The target is a toxin subunit of a toxin-antitoxin system from Ignavibacteriota, or possibly one domain of it: MSLTKEKILEELRNRKDILINEYDVKSISLAGSYATNKNNENSDIDFIVEFNKASYDSLFNLKNFLENLFTKRVDIIRLRPSIKKRSLDLIKKDMINV

The starting design is a 67-residue helical minibinder: NEEESEDEEVRRELAYLALQRIVANMIYDLGKRGVSKARIRRIVLDFLRRFEEFRPNIPYVEELFSN

The predicted pose of the binder on its target:
């Protein structure tokens, strides 16, 4: 059974407390080919992430956690705190909040 | 400098996000290979310095290594 957008979102929702408490995640959204149902078996899973306190450790450990969870390569796209709302809105129209 | 057009602003933010993907992958791949945090910092910052369009983002990326 191939990995789907719906399965990814379910697994993230089940682990929301861990993401917040252990990895300093403020928000996480699915993006890219999985969010638009254009994925194939070779697709990486793209997440757009805001951290409360971004650090080398939180970034490294989150990516490791998600790659182990989904057994796929995961790309973390970290938002800057100063991203302008218009730019964020354009990016978000292809993504799903968790 | 004059205000950036909306199209230029969006392009700049998309380029920034693409850079963040590259940086996160560099950090992860090197760290998985056992490269130290201090050496990874040097490698990433040297990479960013090679391209003029990436240089404005150096302070933001360096922040990851200050925490």
């Amino acid at each position: 059974m191939s990995l789907t957008k719906e399965k990814i979102l379910e697994e993230l929702r089940n682990r929301k407390d861990i993401l917040i408490n252990e990895y300093d995640v403020k928000s996480i959204s699915l993006a890219g080919s999985y969010a638009t149902n254009k994925n194939n078996e070779n697709s990486d899973i793209d997440f757009i992430v805001e951290f409360n306190k971004a650090s080398y450790d939180s970034l490294f450990n989150l990516k490791n956690f998600l790659e182990n969870l989904f057994t796929k390569r995961v790309d973390i796209i970290r938002l800057r705190p100063s991203i302008k709302k218009r730019s964020l809105d354009l990016i978000k129209k292809d993504m799903i909040n968790v | 400098n004059e205000e950036e057009s909306e199209d230029e602003e969006v392009r700049r933010e998309l380029a920034y996000l693409a850079l963040q993907r590259i940086v996160a992958n560099m950090i992860y791949d090197l760290g998985k290979r056992g490269v130290s945090k201090a050496r990874i910092r040097r490698i990433v910052l040297d990479f960013l310095r090679r391209f003029e369009e990436f240089r404005p983002n150096i302070p933001y990326v360096e922040e990851l290594f200050s925490n």

The site includes a helical face of the target carrying Tyr56, Leu59, Phe60, Lys63 and Asn64, a strand from Asp75 to Ile77, a loop bearing Arg78 and Arg80, and a helix with Arg86, Ser87 and Leu90. The binder lays its first helix across this surface, while its second and third helices approach target Tyr56. Every structure and binding outcome here is computed, and nothing has been measured.

Each candidate changes binder residues in the current lead, initially the starting design, and is compared with it.

## Candidate 1

Glu13 to Leu replaces a first-helix residue that pairs with target Arg80 and touches Ser87. Phe65 to Leu alters a third-helix contact with target Tyr56. The modelled interaction gets much weaker. Leu13 meets target Ile83, Ser87 and Ile91, and Leu65 still touches Tyr56, but this packing apparently cannot replace the salt bridge, the aromatic ring, or both.

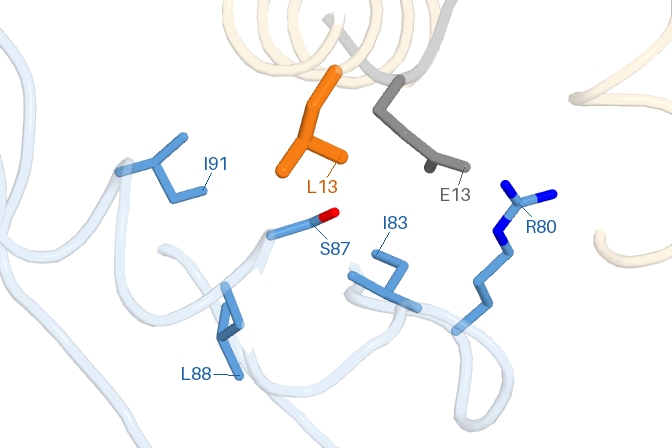
Glu13 to Leu near target Arg80, Ser87 and Ile91, with the old side chain gray, the new one orange and target residues blue. Dashes in these pictures mark polar contacts in a single prediction; some don't hold up in repeat predictions, and the text doesn't count them.

## Candidate 2

Tyr28 to Phe removes a first-helix hydroxyl beside target Phe60 and Asn64. In the third helix, Tyr60 to Asp and Leu64 to Phe replace residues lying against target Arg80 and Ala54 to Tyr56, respectively. The modelled interaction is far weaker, with no reliable pose to show which change is responsible.

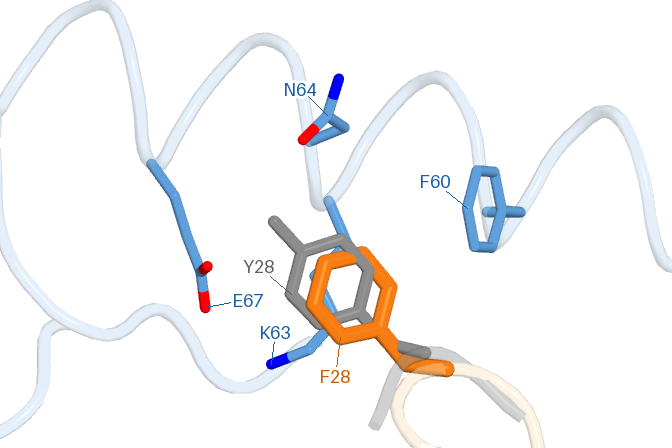
Tyr28 to Phe beside target Phe60, Lys63, Asn64 and Glu67.

## Candidate 3

Glu6 to Trp and Glu9 to Ile remove first-helix salt bridges to target Arg86 and Lys84, while Ile27 to Tyr enlarges a contact with target Tyr56. The modelled interaction weakens sharply, and the binder's placement becomes uncertain. Lost charge pairing or crowding could be the cause.

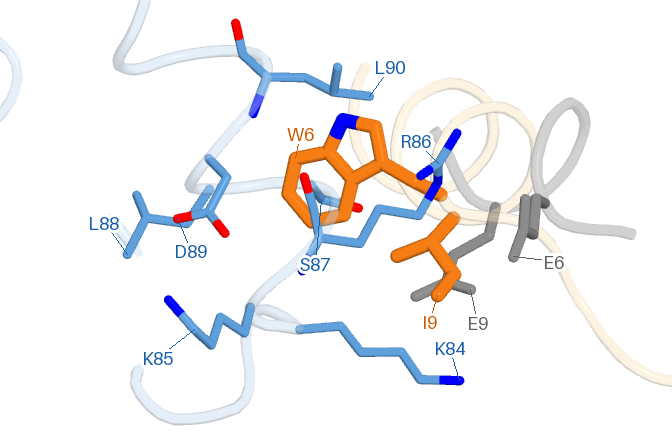
Glu6 to Trp and Glu9 to Ile near target Lys84 and Arg86, with the variant laid onto the earlier pose.

## Candidate 4

Tyr16 to Trp enlarges a first-helix ring resting on target Arg80, and Ile40 to Val trims a second-helix contact with target Tyr56. The modelled interaction is about the same, so the lead stays. Both contacts survive, and Trp16 adds a hydrogen bond to the target's Arg78 backbone, suggesting some latitude in size.

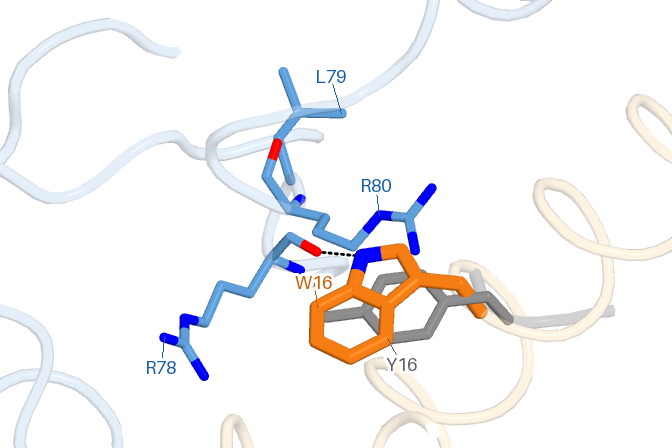
Tyr16 to Trp beside target Arg78, Leu79 and Arg80.

## Candidate 5

Asn25 to Ser shortens a first-helix residue that hydrogen bonds to target Lys63 and Asp75. Tyr28 to Ser removes the ring spanning target Phe60, Lys63, Asn64 and Glu67. The result is a weaker modelled interaction. Ser25 only grazes target Arg73 and Ser28 keeps just Lys63, so the serines seem too short.

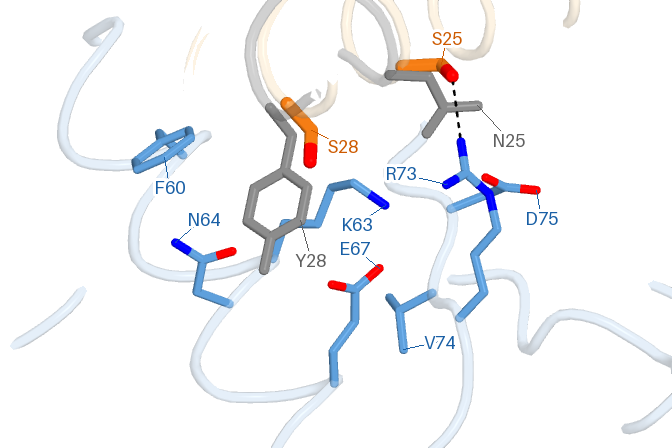
Tyr28 to Ser and Asn25 to Ser near target Phe60, Lys63 and Asp75.

## Candidate 6

Asn25 to Tyr replaces the same partner of target Lys63 and Asp75, and Asp29 to Arg reverses a charge paired with target Arg73. The modelled interaction gets weaker. Tyr25 loses the hydrogen bonds, and Arg29 puts positive charge next to Arg73; both plausibly contribute.

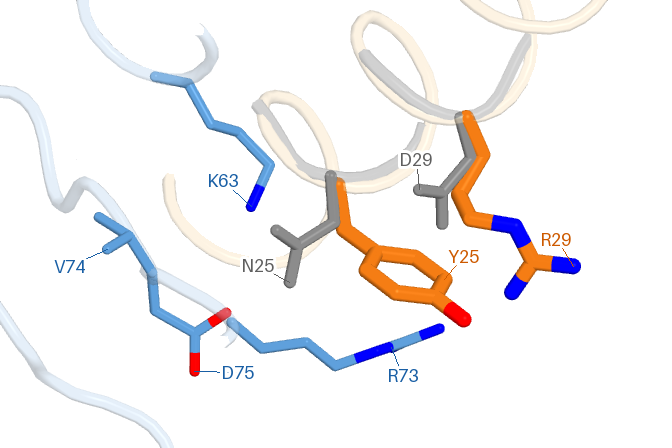
Asn25 to Tyr and Asp29 to Arg near target Lys63, Arg73 and Asp75.

## Candidate 7

Lys37 to Val shortens a second-helix side chain lying on target Tyr56. Asn67 to Met replaces the last residue, which touches target Lys53 and hydrogen bonds to the Ala54 backbone. A much weaker modelled interaction follows. Val37 scarcely reaches Tyr56, while Met67 settles among target Ala54, Tyr56, Leu59 and Arg78, possibly displacing binder Leu64, which loses Ala54.

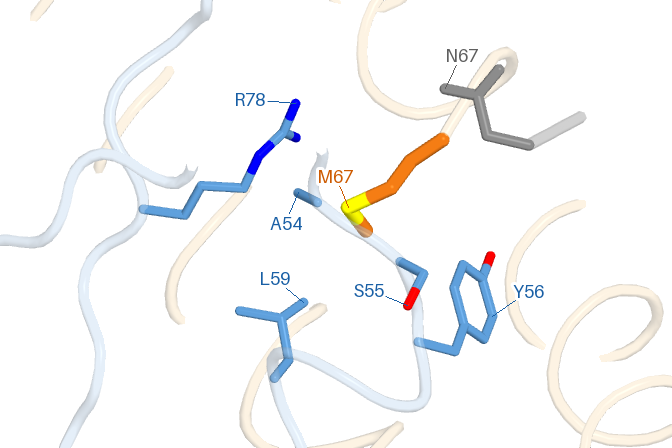
Asn67 to Met near target Ala54, Tyr56, Leu59 and Arg78, with the old binder laid onto the new pose.

## Candidate 8

Asn25 to Asp puts a charge between target Lys63 and Asp75. It comes with Tyr60 to Glu, against target Arg80, and Leu64 to Phe, against target Ala54 and Ser55. The modelled interaction gets far weaker, although Asp25 pairs with Lys63 and Glu60 with Arg80. Repulsion between Asp25 and target Asp75, the lost backbone hydrogen bond from position 60 to target Arg78, or the bulk of Phe64 may outweigh those gains.

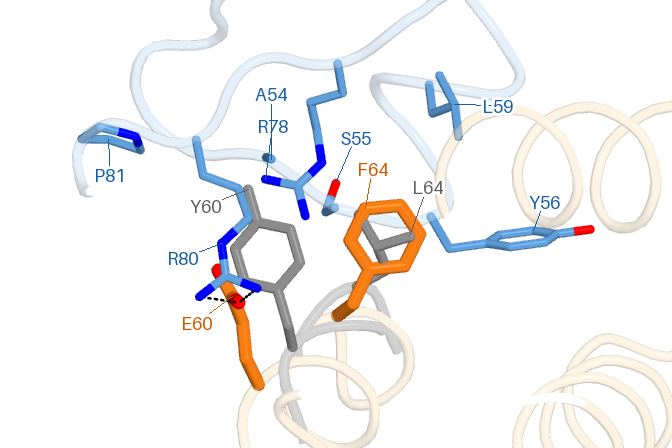
Leu64 to Phe and Tyr60 to Glu near target Tyr56, Leu59, Arg78 and Arg80.

## Candidate 9

Tyr16 to Met takes the ring off target Arg80, and Asn67 to Leu replaces the terminal contact with target Lys53 and Ala54. The modelled interaction hardly changes, and the lead stands. Met16 only brushes Arg80 and Leu67 finds no lasting partner, so the original contacts look dispensable.

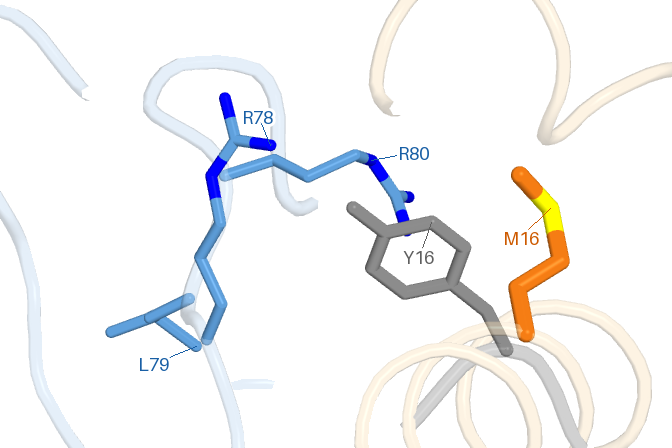
Tyr16 to Met beside target Arg78, Leu79 and Arg80.

## Candidate 10

Gly31 to Ala adds a methyl where the first helix skims target Tyr56 and Phe60. Lys37 to Glu reverses a charge over Tyr56, and Asn67 to Lys alters the contact with target Lys53. The modelled interaction weakens. Ala31 touches Phe60, Lys67 has no stable partner, and Glu37 sits near target Asp57, making repulsion one likely cost.

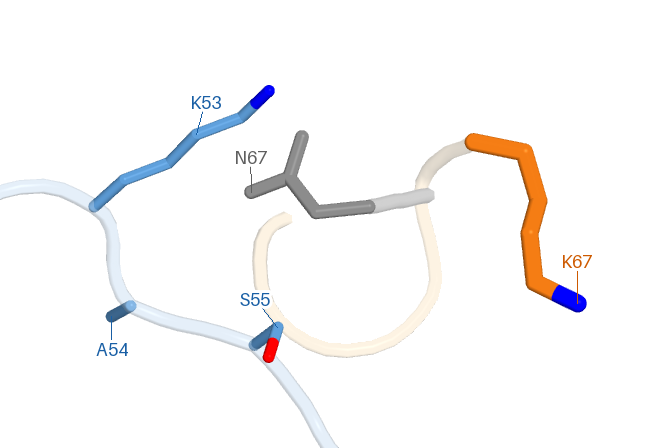
Asn67 to Lys near target Lys53, Ala54 and Ser55.

## Candidate 11

Tyr16 to Phe removes a hydroxyl beside target Arg80, and Lys37 to Arg keeps a positive side chain over target Tyr56. The modelled interaction gets stronger, and this becomes the current lead. Arg37 stays on Tyr56, while Phe16 makes no consistent contact. Binder Glu13 gains hydrogen bonds to target Ser87 and the Lys84 backbone, but these also appear in candidate 9 without benefit, so the cause is unclear.

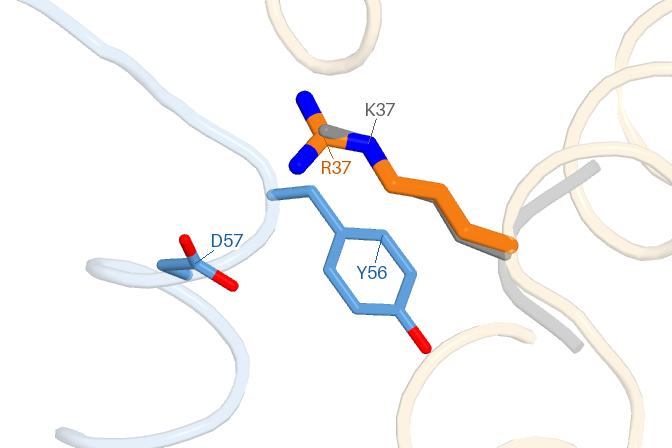
Lys37 to Arg beside target Tyr56 and Asp57.

## Candidate 12

Glu9 to Leu removes the salt bridge to target Lys84. Leu64 to Lys charges a side chain nestled among target Ala54, Ser55, Leu59 and Arg78. The modelled interaction is much weaker, and no dependable pose emerges. Lysine probably suits this partly nonpolar spot poorly, though losing Glu9 may matter too.

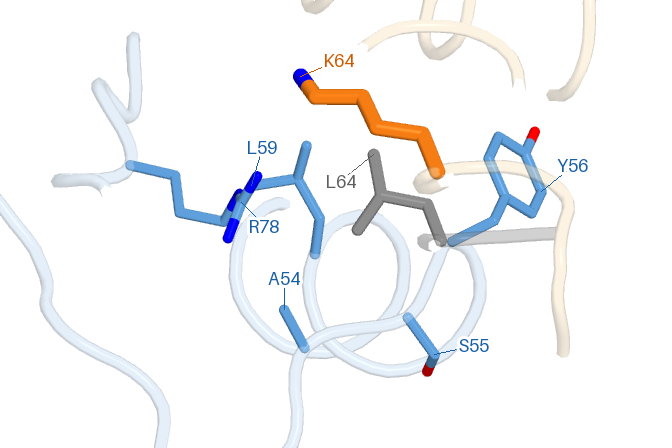
Leu64 to Lys near target Ala54, Leu59 and Arg78.

## Candidate 13

Glu6 to Leu replaces an acid touching target Arg86. Tyr60 to Trp enlarges a ring that lies on target Arg78 and Arg80 and hydrogen bonds to that loop's backbone. The modelled interaction gets weaker. Leu6 reaches target Leu90 and Trp60 covers more of the loop, but hydrogen bonds to the Leu79 and Arg80 backbone disappear, perhaps costing more than the packing returns.

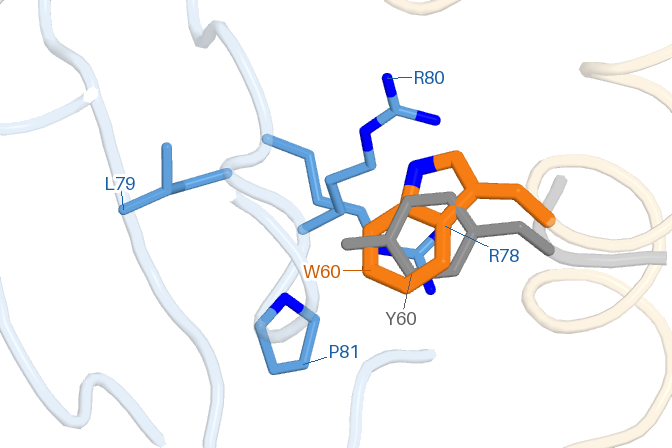
Tyr60 to Trp along the target loop from Arg78 to Pro81.

## Candidate 14

Gly31 to Leu adds bulk facing target Tyr56 and Phe60, and Lys32 to Arg replaces a neighbor resting on Phe60. The modelled interaction weakens greatly. Leu31 touches Phe60, but Arg32 loses its hold and binder Ala24 leaves target Leu59, as though the leucine props the helix away.

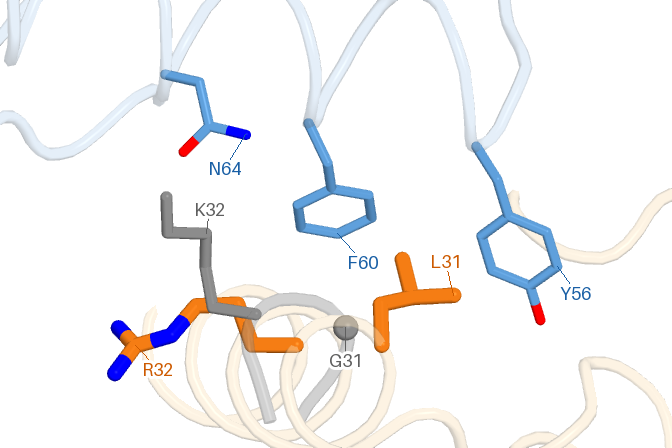
Gly31 to Leu and Lys32 to Arg near target Tyr56, Phe60 and Asn64.

## Candidate 15

Leu14 to Val shortens a residue in glancing contact with target Ser87, Leu90 and Ile91. Asp29 to Pro removes the salt bridge to target Arg73. The modelled interaction becomes far weaker, with no trustworthy pose. Proline lacks the backbone NH a helix needs and may distort the first helix.

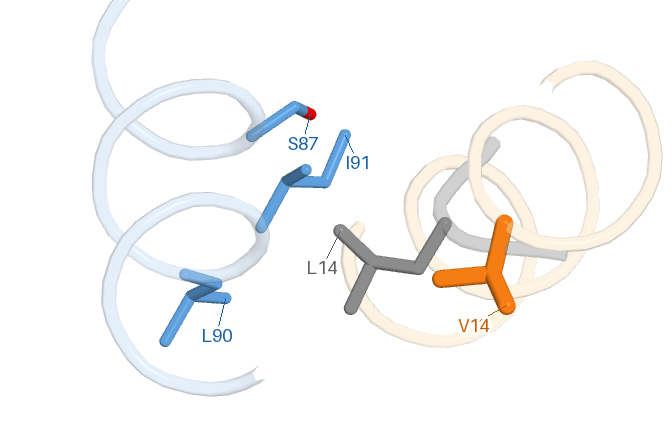
Leu14 to Val near target Ser87, Leu90 and Ile91.

## Candidate 16

Phe16 to Tyr and Leu19 to Asn alter first-helix residues with no regular target contact, and Arg37 to Lys alters the contact with target Tyr56. The modelled interaction gets much stronger, making this the current lead. Tyr16 returns to target Arg80, and Lys37 keeps Tyr56 while pairing with target Asp57. Both restore starting residues, leaving Asn19 as the only difference from the starting design. It has no lasting target contact either, so its effect is presumably indirect.

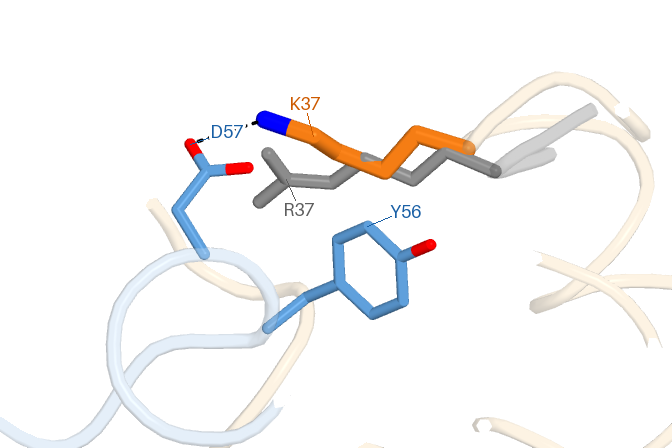
Arg37 to Lys beside target Tyr56 and Asp57.

## Candidate 17

Arg21 to Lys replaces a first-helix partner of target Asp44 and Asp75. Tyr28 to Phe removes the hydroxyl from the ring on target Phe60, Lys63 and Asn64. The modelled interaction stays about level, and the lead is kept. Lys21 pairs with target Asp46 instead, and Phe28 packs without the hydrogen bond to Asn64, suggesting that the charge and the ring are what count.

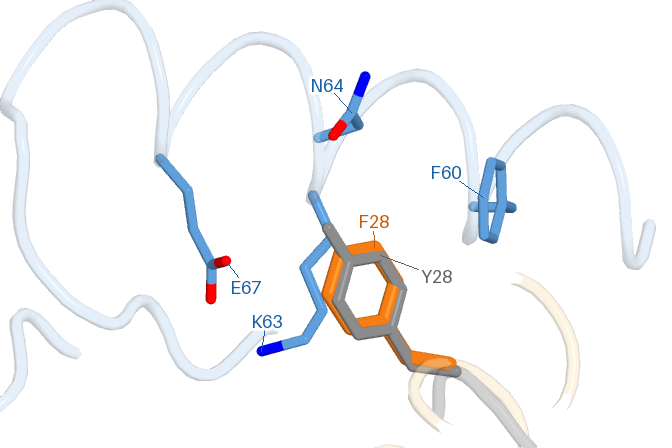
Tyr28 to Phe against target Phe60, Lys63, Asn64 and Glu67.

## Candidate 18

Glu13 to Arg reverses the charge paired with target Arg80, and Pro56 to Arg replaces a third-helix residue grazing that same arginine. Leu64 to Val shortens the contact with target Ala54, Ser55 and Leu59. The modelled interaction is far weaker. Arg13 turns to target Leu90, Arg56 finds no firm partner, and Val64 loses Ala54 and Ser55. Both added charge near Arg80 and poorer filling could contribute.

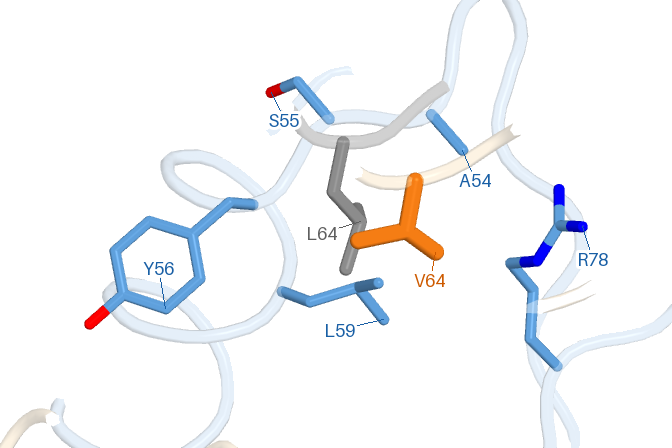
Leu64 to Val near target Ala54, Ser55, Tyr56 and Leu59.

## Candidate 19

Gln20 to Glu charges a first-helix residue hydrogen bonded to the target's Arg78 backbone. Arg21 to Met removes the salt bridges to target Asp44 and Asp75, and Lys32 to Arg alters a contact with target Phe60 and Asn64. The modelled interaction gets much weaker. Glu20 pairs with target Arg80, which binder Glu13 loses, and Arg32 pairs with target Glu67. Met21 merely touches Asp75, and leaving that acidic patch without its partner is a likely cost.

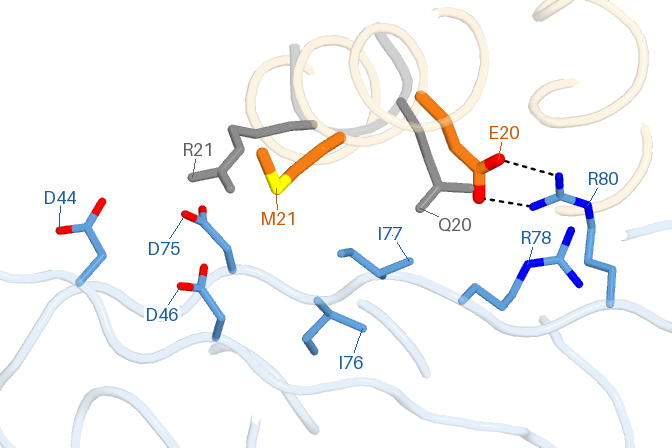
Arg21 to Met and Gln20 to Glu near target Asp44, Asp75, Arg78 and Arg80.

## What this target wants

The best design overall is candidate 16: NEEESEDEEVRRELAYLANQRIVANMIYDLGKRGVSKARIRRIVLDFLRRFEEFRPNIPYVEELFSN

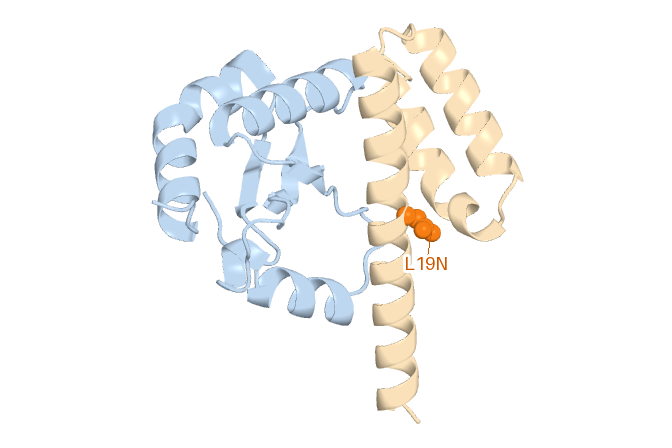
The final complex, with the target pale blue, the binder pale orange and the side chain that differs from the start as orange spheres.

Its interface is confidently predicted, and its modelled interaction is far stronger than the starting design's. Leu19 to Asn alone separates them, a gain that direct contacts do not explain. Since changes come in groups, most other preferences are inferences.

Along the binder's first helix, the predictions favor acids at 6, 9 and 13 facing target Arg86, Lys84 and Arg80, and Asn at 19. They favor a positive residue at 21 for the target's aspartates, Asn at 25, an aromatic ring at 28 on target Phe60, and Gly at 31. Around target Tyr56, they favor Lys or Arg at 37, Leu at 64 and Phe at 65, with Tyr60 nearby on the target's Arg78 loop. Position 16 accepts several large side chains.

The predictions argue against like charges beside target Asp57, Arg73, Asp75 or Arg80, proline within the first helix, and trading charge pairs or hydrogen bonds for extra nonpolar packing.